The starting design was a 119-residue nanobody modelled against ClpS, an adapter protein of the ATP-dependent Clp protease, from Pseudomonadota. It sat on a largely helical face of the target. Every structure and binding effect described here was predicted by computer, and none was measured at the bench.

Target sequence: MMFPVSTTQPVRAMADKDDGSPGTPGVGIATRTRAKAKKPSMYKVLLLNDDYTPMEFVVMVLQRFFNMDIEQATQVMLHVHQQGVGVCGVFSYEVAETKVNQVMDAARQNQHPLQCTLEKA

Starting design: QVQLVESGGGLVQAGGSLRLSCGASGTKEKIFAMGWYRQASGKQRELVASIFDRGFTKYADSVKGRFTISRDNAKNTVYLQMNSLKPEDTAVYYCKAISIEPPYPESYWGQGTQVTVSS

Predicted structure:
């Protein structure tokens, strides 16, 4: 995983230090029911085939943003080319969204029509 | 099978230059990507530079501005021009090629050529 994963329900350390303020509220047990953190929903990052984006660009995107070596990146690129769509990785929503934005920005800066999207795994 | 033959290694003083060559031979069709990796004594093999059949290149940060990869597709040959060599560039340099014959890509490695940079 190249980027930290953020949860959608932060675990809050409430004033579990019974800290005083002027008029210290709640000297005593600040009982929070610690909800078991739910596993965040995971999202696939997908690349879509098109007739214009160079195969080499797709490989470079996979290496740069998904930390693939050239063998893995080339295999995924060929799968996208042959099957119309391919999975680049599975991430939390925030990380997946960041990956999609990175790929889309790189593609447009290089004037390629490559499409990248996410879908719930 | 694709066979890769490297040449051009040797001993050179710091600040000097070398040009590595790697020819690919065999009955395989077009080679999709070629590149150079290096392995210093006691270290893991690392990418130095790669080039695709349509000319896209990638370089390790440590060699950018000093090394240039190029390719002659008619000869299936890749070159590495190494300028401003430093002692830390000392390593065995390996050629690599990627073929994309369906359904799976195949990787091929050369035997390596020694580059030694001395003061």
């Amino acid at each position: 995983m190249m980027f930290p994963v953020s949860t959608t329900q932060p675990v809050r350390a409430m004033a579990d230090k019974d800290d005083g303020s002027p008029g210290t509220p709640g000297v005593g047990i600040a009982t929070r029911t610690r909800a078991k953190a739910k596993k965040p929903s995971m999202y696939k990052v997908l690349l879509l085939n098109d007739d214009y984006t160079p195969m080499e660009f797709v490989v470079m995107v996979l290496q740069r943003f998904f930390n693939m070596d050239i063998e893995q990146a080339t295999q995924v690129m060929l799968h996208v080319h042959q099957q119309g769509v391919g999975v680049c990785g599975v991430f939390s929503y925030e990380v997946a969204e960041t990956k999609v934005n990175q790929v889309m920005d790189a593609a447009r800066q290089n004037q390629h029509p490559l499409q990248c999207t996410l879908e719930k795994a | 099978q694709v066979q890769l033959v490297e040449s051009g290694g040797g001993l050179v003083q710091a600040g000097g230059s070398l040009r590595l060559s790697c020819g690919a031979s065999g009955t395989k069709e077009k080679i999709f990507a070629m590149g150079w990796y290096r392995q210093a004594s006691g270290k893991q093999r690392e990418l130095v530079a790669s080039i695709f059949d349509r000319g896209f290149t990638k370089y390790a940060d440590s060699v950018k501005g000093r090394f240039t990869i190029s390719r002659d597709n008619a000869k299936n040959t890749v070159y590495l021009q190494m300028n401003s060599l430093k002692p830390e560039d000392t390593a065995v340099y390996y050629c690599k090629a990627i073929s994309i014959e369906p359904p799976y890509p195949e990787s091929y490695w050369g035997q390596g050529t020694q580059v030694t940079v001395s003061s």

Residues are numbered sequentially along each chain, not by an antibody scheme, and belong to the nanobody unless marked as the target's. F32 of CDR1 lay among target M55, E56, V59, T74 and M77. CDR2 gathered around target E56 and M60. CDR3 ran along target I70 to L78, with K96 forming a salt bridge to target E71. Each new design was compared with the best so far, called the parent sequence.

The first design combined F52W and K58I in CDR2. F52 had rested against target E56, V59, M60 and I70, while K58 only grazed target Q63. The pair was expected to hurt, and the parent sequence stayed. The model could not place the nanobody with confidence. Tryptophan may have been too bulky there, although the lost lysine could also have mattered.

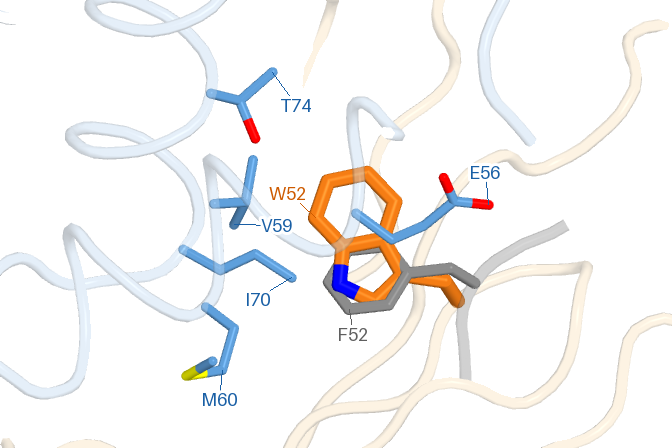
F52W near target E56, V59, M60 and I70, with the old side chain gray, the new one orange and target residues blue. In every panel, a dashed line is a polar contact in that particular model; some don't hold up in repeat predictions, and the text doesn't count them.

R54K and P105N came next. R54 in CDR2 had touched target E56 and made a backbone hydrogen bond to it, and P105 in CDR3 had lain on target T74, Q75 and L78. Predicted binding was about unchanged, so neither edit was adopted. Lysine kept the hydrogen bond, as suits an interaction made through the backbone, while asparagine lost target Q75 at little apparent cost.

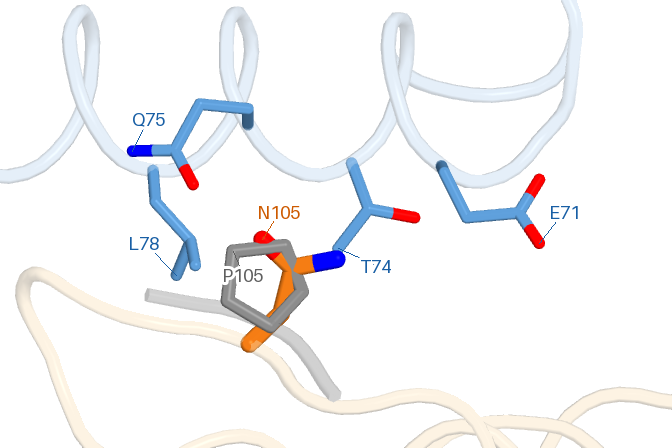
P105N beside target E71, T74, Q75 and L78.

Another design paired R54E, beside target E56, with F32Y, in the patch around target M55, V59 and M77. By the model it was less likely to bind, and it had no reliable pose. A hydroxyl group in a largely nonpolar site may have been costly, but the two edits could not be separated.

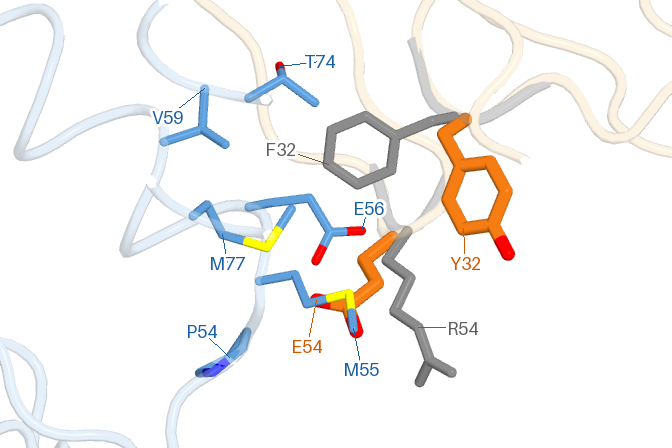
F32Y and R54E laid onto the parent's pose, near target M55, E56, V59 and M77.

D53S replaced a CDR2 aspartate that sat close to the like-charged target E56, and P103G replaced a CDR3 proline with no lasting contact. These edits were expected to help greatly, and the design became the parent sequence. S53 hydrogen-bonded to target E56, the backbone of G103 bonded to target Q82, and R54 now reached target P54. Serine plausibly turned a repulsion into an attraction, while glycine offered flexibility and the backbone NH that proline lacks. Their separate shares were unknown.

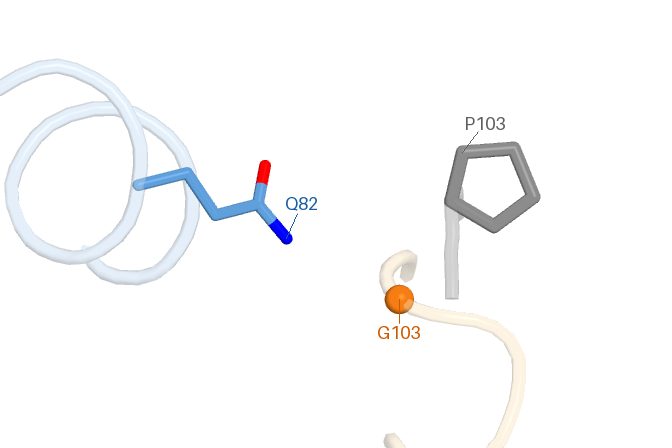
P103G next to target Q82.

F52L was then tried with S107T. F52 had spanned target E56, V59, M60 and I70, and S107 in CDR3 had hydrogen-bonded to target E71. The model judged this design more likely to bind, and both edits were carried forward. L52 kept only target E56 and V59, and T107 hardly reached target E71, but A33 met target I70 and F56 met target F57. The smaller leucine may have let its neighbours settle closer.

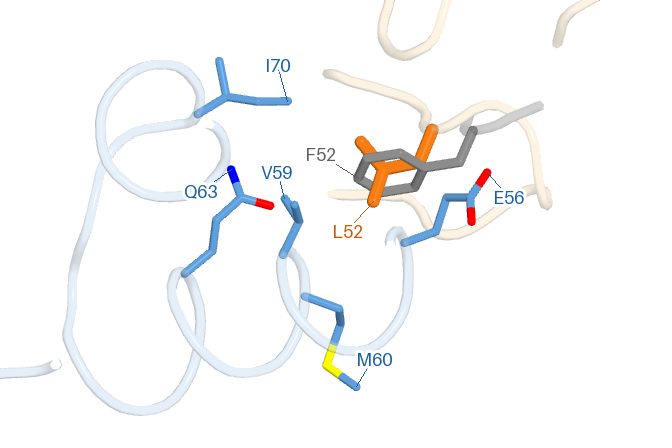
F52L among target E56, V59, M60, Q63 and I70.

R54A shortened the side chain lying on target P54 and E56, while G103I altered the residue bonded to target Q82. The combination was expected to hurt and was dropped. A54 touched only target E56, and I103 had no stable partner. P105 traded target T74 and Q75 for target L78, and T107 bonded to target E71. A branched residue may have disturbed the loop shape that glycine allowed.

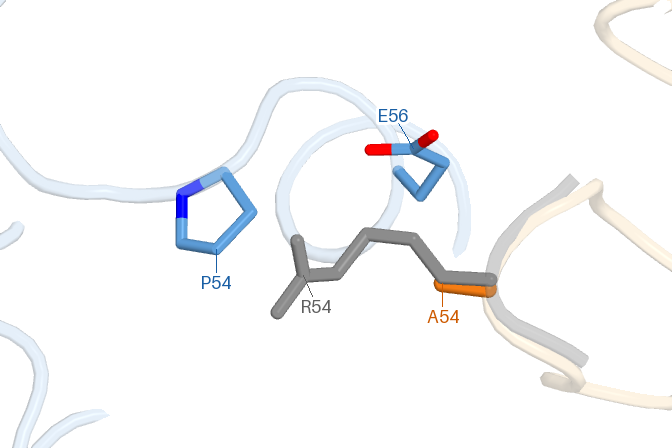
R54A beside target P54 and E56.

The next design carried R54D and F56W. R54 had contacted target P54 and E56, and F56, also in CDR2, had covered target E56, F57 and M60. Binding became more likely, by the model, making this the new parent sequence. W56 rested on target M60 alone, and D54 brought a like charge close to target E56. A broad indole ring suits methionine and might have outweighed that repulsion, but the contacts did not explain the gain well.

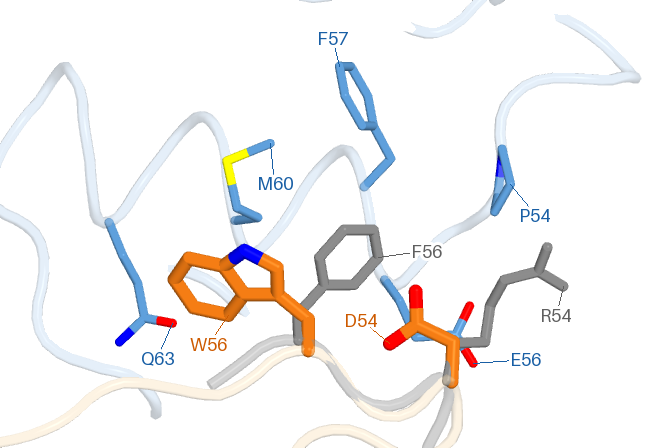
F56W and R54D near target P54, E56, F57 and M60.

L52P and D54N changed the leucine against target E56 and V59 and the aspartate beside target E56. They were expected to hurt badly, and no dependable pose emerged. Proline restricts the backbone and may have distorted CDR2, though the asparagine could have contributed.

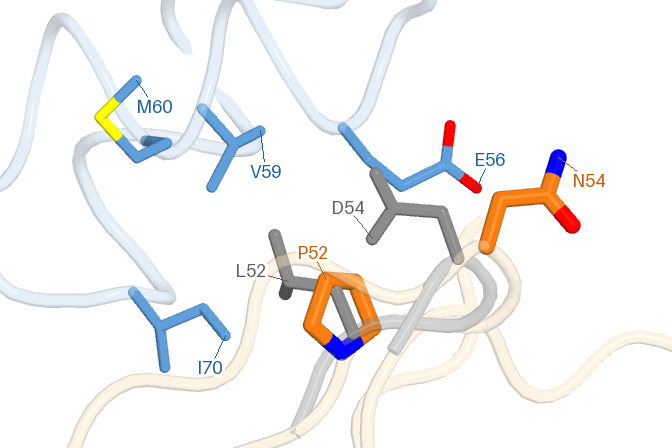
L52P and D54N near target E56, V59, M60 and I70.

F32L was combined with S50G. F32 had sat among target M55, E56, V59, T74 and M77, whereas S50 in CDR2 only brushed target I70. This design was far less likely to bind, by the model, and its placement was uncertain. Alongside the tyrosine result, this suggested a site fitted to phenylalanine, although neither edit at 32 was made alone.

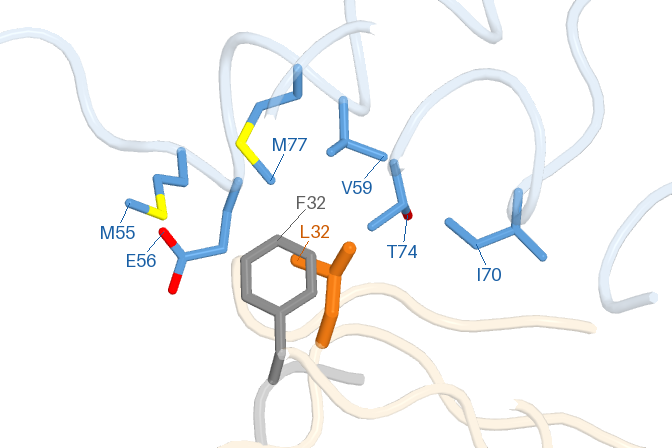
F32L among target M55, E56, V59, T74 and M77.

D54H, next to target E56, was accompanied by I100L, at a CDR3 residue resting on target L78. Together they were expected to hurt severely. With no trustworthy pose, it was unclear whether histidine or the altered branching at 100 was responsible.

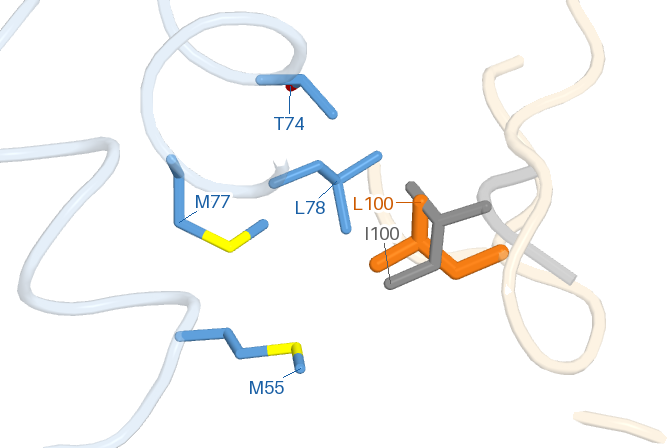
I100L near target M55, T74, M77 and L78.

K58E and Y104R changed peripheral residues, which had skimmed target Q63 and L78 respectively. The model rated binding less likely, leaving the parent sequence in place. Yet E58 formed a salt bridge with target R64, L52 reached target I70 and T107 bonded to target E71, while R104 found no regular partner. An exposed salt bridge often gains little over contact with water, and the lost tyrosine may have supported CDR3.

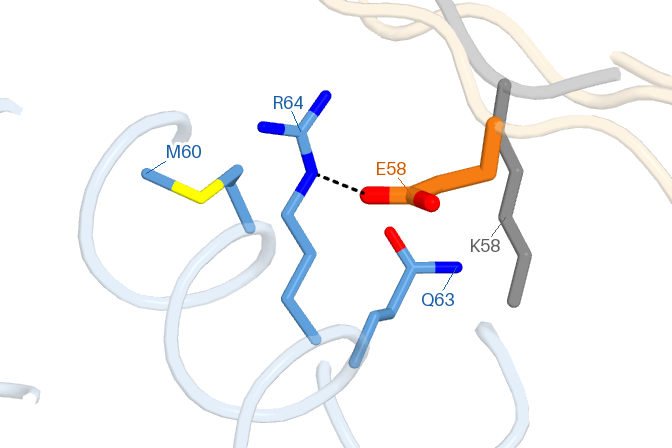
K58E near target M60, Q63 and R64.

S50K and P105Y enlarged the serine at the edge of target I70 and the proline on target T74 and Q75. A large penalty to binding was expected, and the model settled on no convincing pose. A long, charged lysine might fit poorly beside isoleucine, but this design alone could not assign the cause.

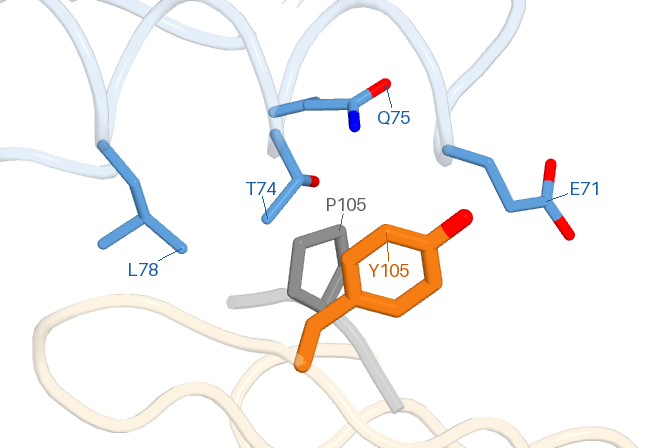
P105Y laid onto the parent's pose, beside target E71, T74, Q75 and L78.

D54T and G103A followed, at the residues touching target E56 and bonded to target Q82. By the model, the result was much less likely to bind. T54 still touched target E56, without the like charge, and A103 kept the backbone bond, so the contacts did not account for the loss. Position 103 may favour a backbone shape most accessible to glycine.

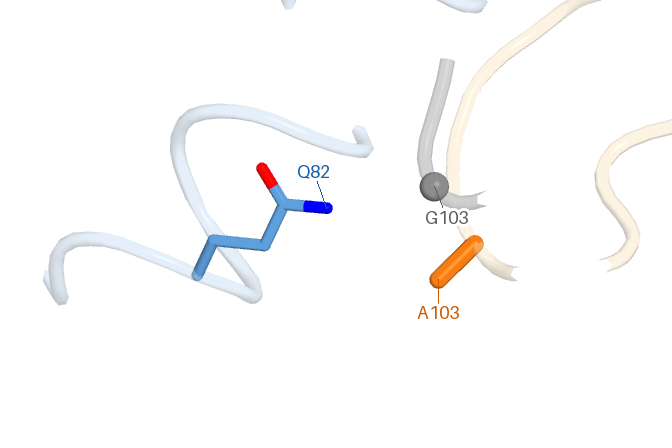
G103A next to target Q82.

S53P and D54K both faced target E56, to which S53 had been hydrogen-bonded. These edits were expected to hurt and were discarded. P53 merely leaned on the glutamate, while K54 made a backbone bond to it and W56 also touched it. L52 reached target I70 and T107 bonded to target E71. The additions apparently did not make up for losing the serine's bond or stiffening the loop.

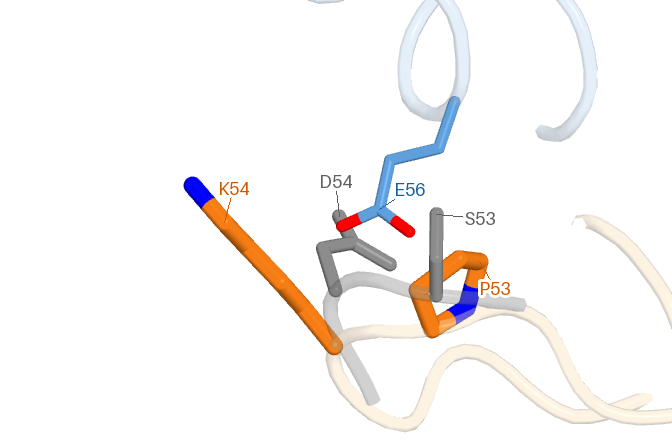
D54K and S53P around target E56.

L52Y and W56L placed an aromatic ring against target E56 and V59 and removed the one on target M60. Predicted binding became far less likely, with no well-defined pose. This was consistent with limited room at 52 and a need for a broad surface at 56, without establishing either.

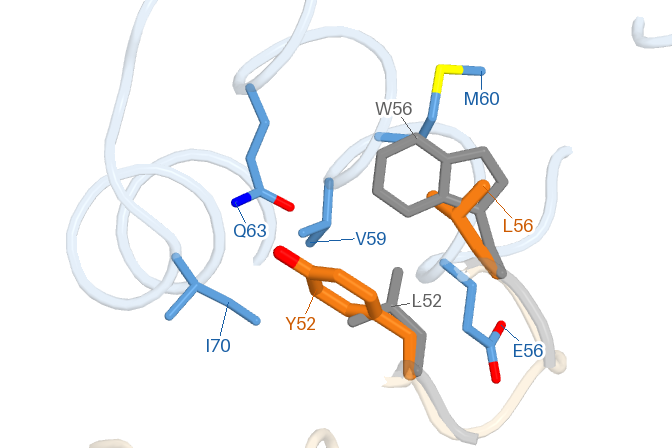
L52Y and W56L laid onto the parent's pose, near target E56, V59, M60 and I70.

A33G removed the CDR1 methyl group lying on target I70, and D54S removed the charge beside target E56. The model expected them to hurt. S54 stayed against target E56, but G33 scarcely reached target I70 and F32 lost target M77. Although L52 gained target M60 and I70 and W56 gained target Q63, the fit of CDR1 may have loosened.

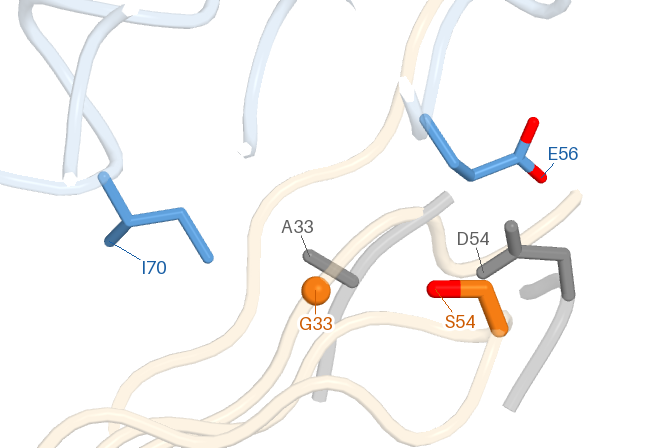
D54S and A33G with target E56 and I70.

W56F reduced the ring on target M60, and I98L reshaped a CDR3 side chain against target I70 and E71. The design was less likely to bind, by the model, and was not kept. The nanobody shifted, with F56 moving to target Q63 and R64 and L98 retaining only target I70. Framework residues Y37 and L47 met target E71 and D69 respectively, while F32 lost target M55, T74 and M77. Tryptophan may have been steadying the earlier pose.

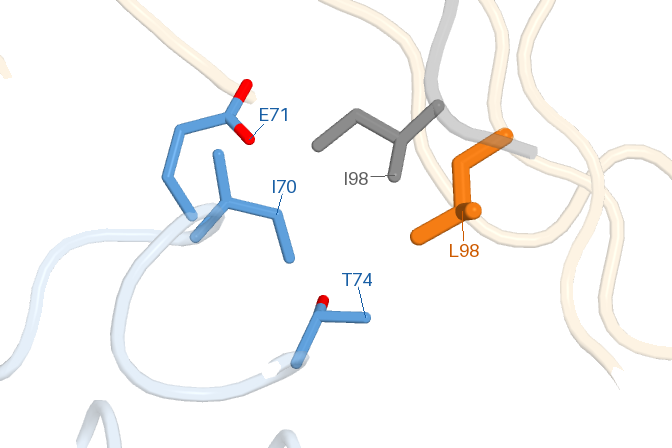
I98L beside target I70, E71 and T74.

I98L was also tried with P105Y, where the old residues had touched target I70 and E71, and target T74 and Q75, respectively. This pairing was expected to help, and it became the parent sequence. L98 lay on target I70 and T74, and Y105 stretched across target E71, T74, Q75 and L78. L52 gained target M60 and W56 gained target Q63, while F32 gave up target T74 and M77, and the close like-charge approach of D54 disappeared. The tyrosine probably covered the helix more fully than proline. Both edits had appeared in poorer designs, which suggested that their earlier partners, S50K and W56F, were the liabilities, or that these two worked best together.

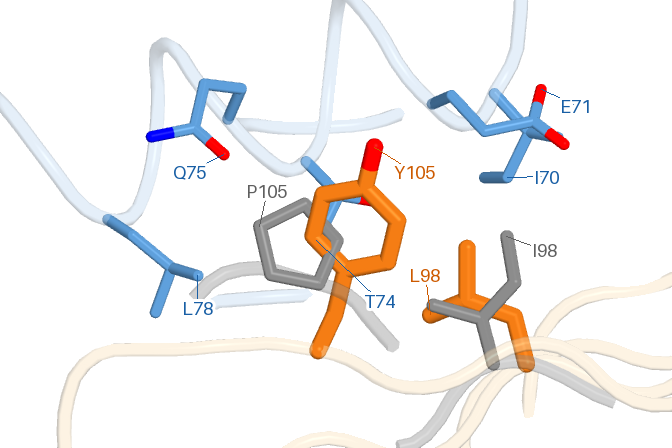
P105Y and I98L along target I70, E71, T74, Q75 and L78.

D54N and K58L neutralised the aspartate against target E56 and the lysine that glanced off target Q63 and M68. They were expected to hurt, so the parent sequence stood. N54 kept its contact and L58 still brushed target Q63. W56 exchanged target Q63 for target F57, and L98 gained target E71. These small changes offered no clear explanation.

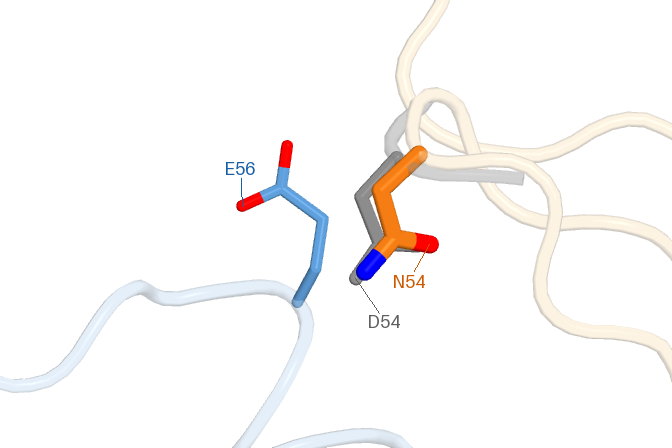
D54N beside target E56.

The best design overall carried F52L, D53S, R54D, F56W, I98L, P103G, P105Y and S107T. By the model it was far more likely to bind than the starting design, and its interface was predicted with confidence.

Final design: QVQLVESGGGLVQAGGSLRLSCGASGTKEKIFAMGWYRQASGKQRELVASILSDGWTKYADSVKGRFTISRDNAKNTVYLQMNSLKPEDTAVYYCKALSIEPGYYETYWGQGTQVTVSS

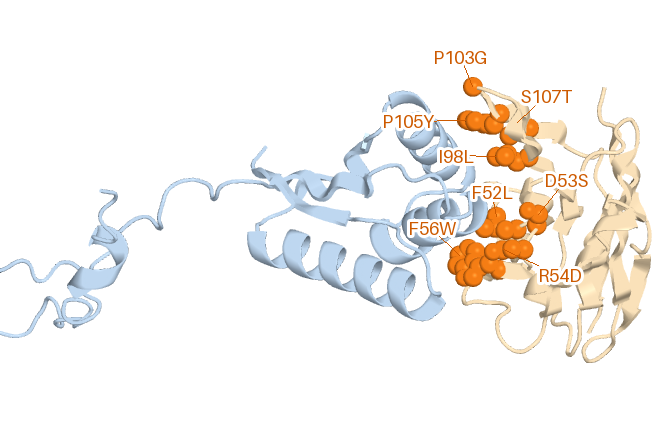
The final complex, with the target pale blue, the nanobody pale orange and side chains that differ from the start as orange spheres.

The predictions favoured close nonpolar cover of the target's helices. F32, L52, W56 and I100 shared the patch formed by target M55, V59 and M60, with plain phenylalanine preferred at 32, a medium aliphatic chain at 52 and a large ring at 56. A33 and L98 covered target I70, and Y105 lay along target E71 to L78. The favoured polar links were S53 to target E56, K96 to target E71, and the backbone of G103 to target Q82. Aspartate was preferred at 54 despite the nearby glutamate, for reasons that remained unclear.

The predictions disfavoured designs with proline at 52 or 53, tryptophan or tyrosine at 52, or replacements of F32, S50, K58 or G103, as well as those that shrank A33 or W56. Because edits always came in pairs, these preferences were inferences about combinations and could not be pinned on single residues.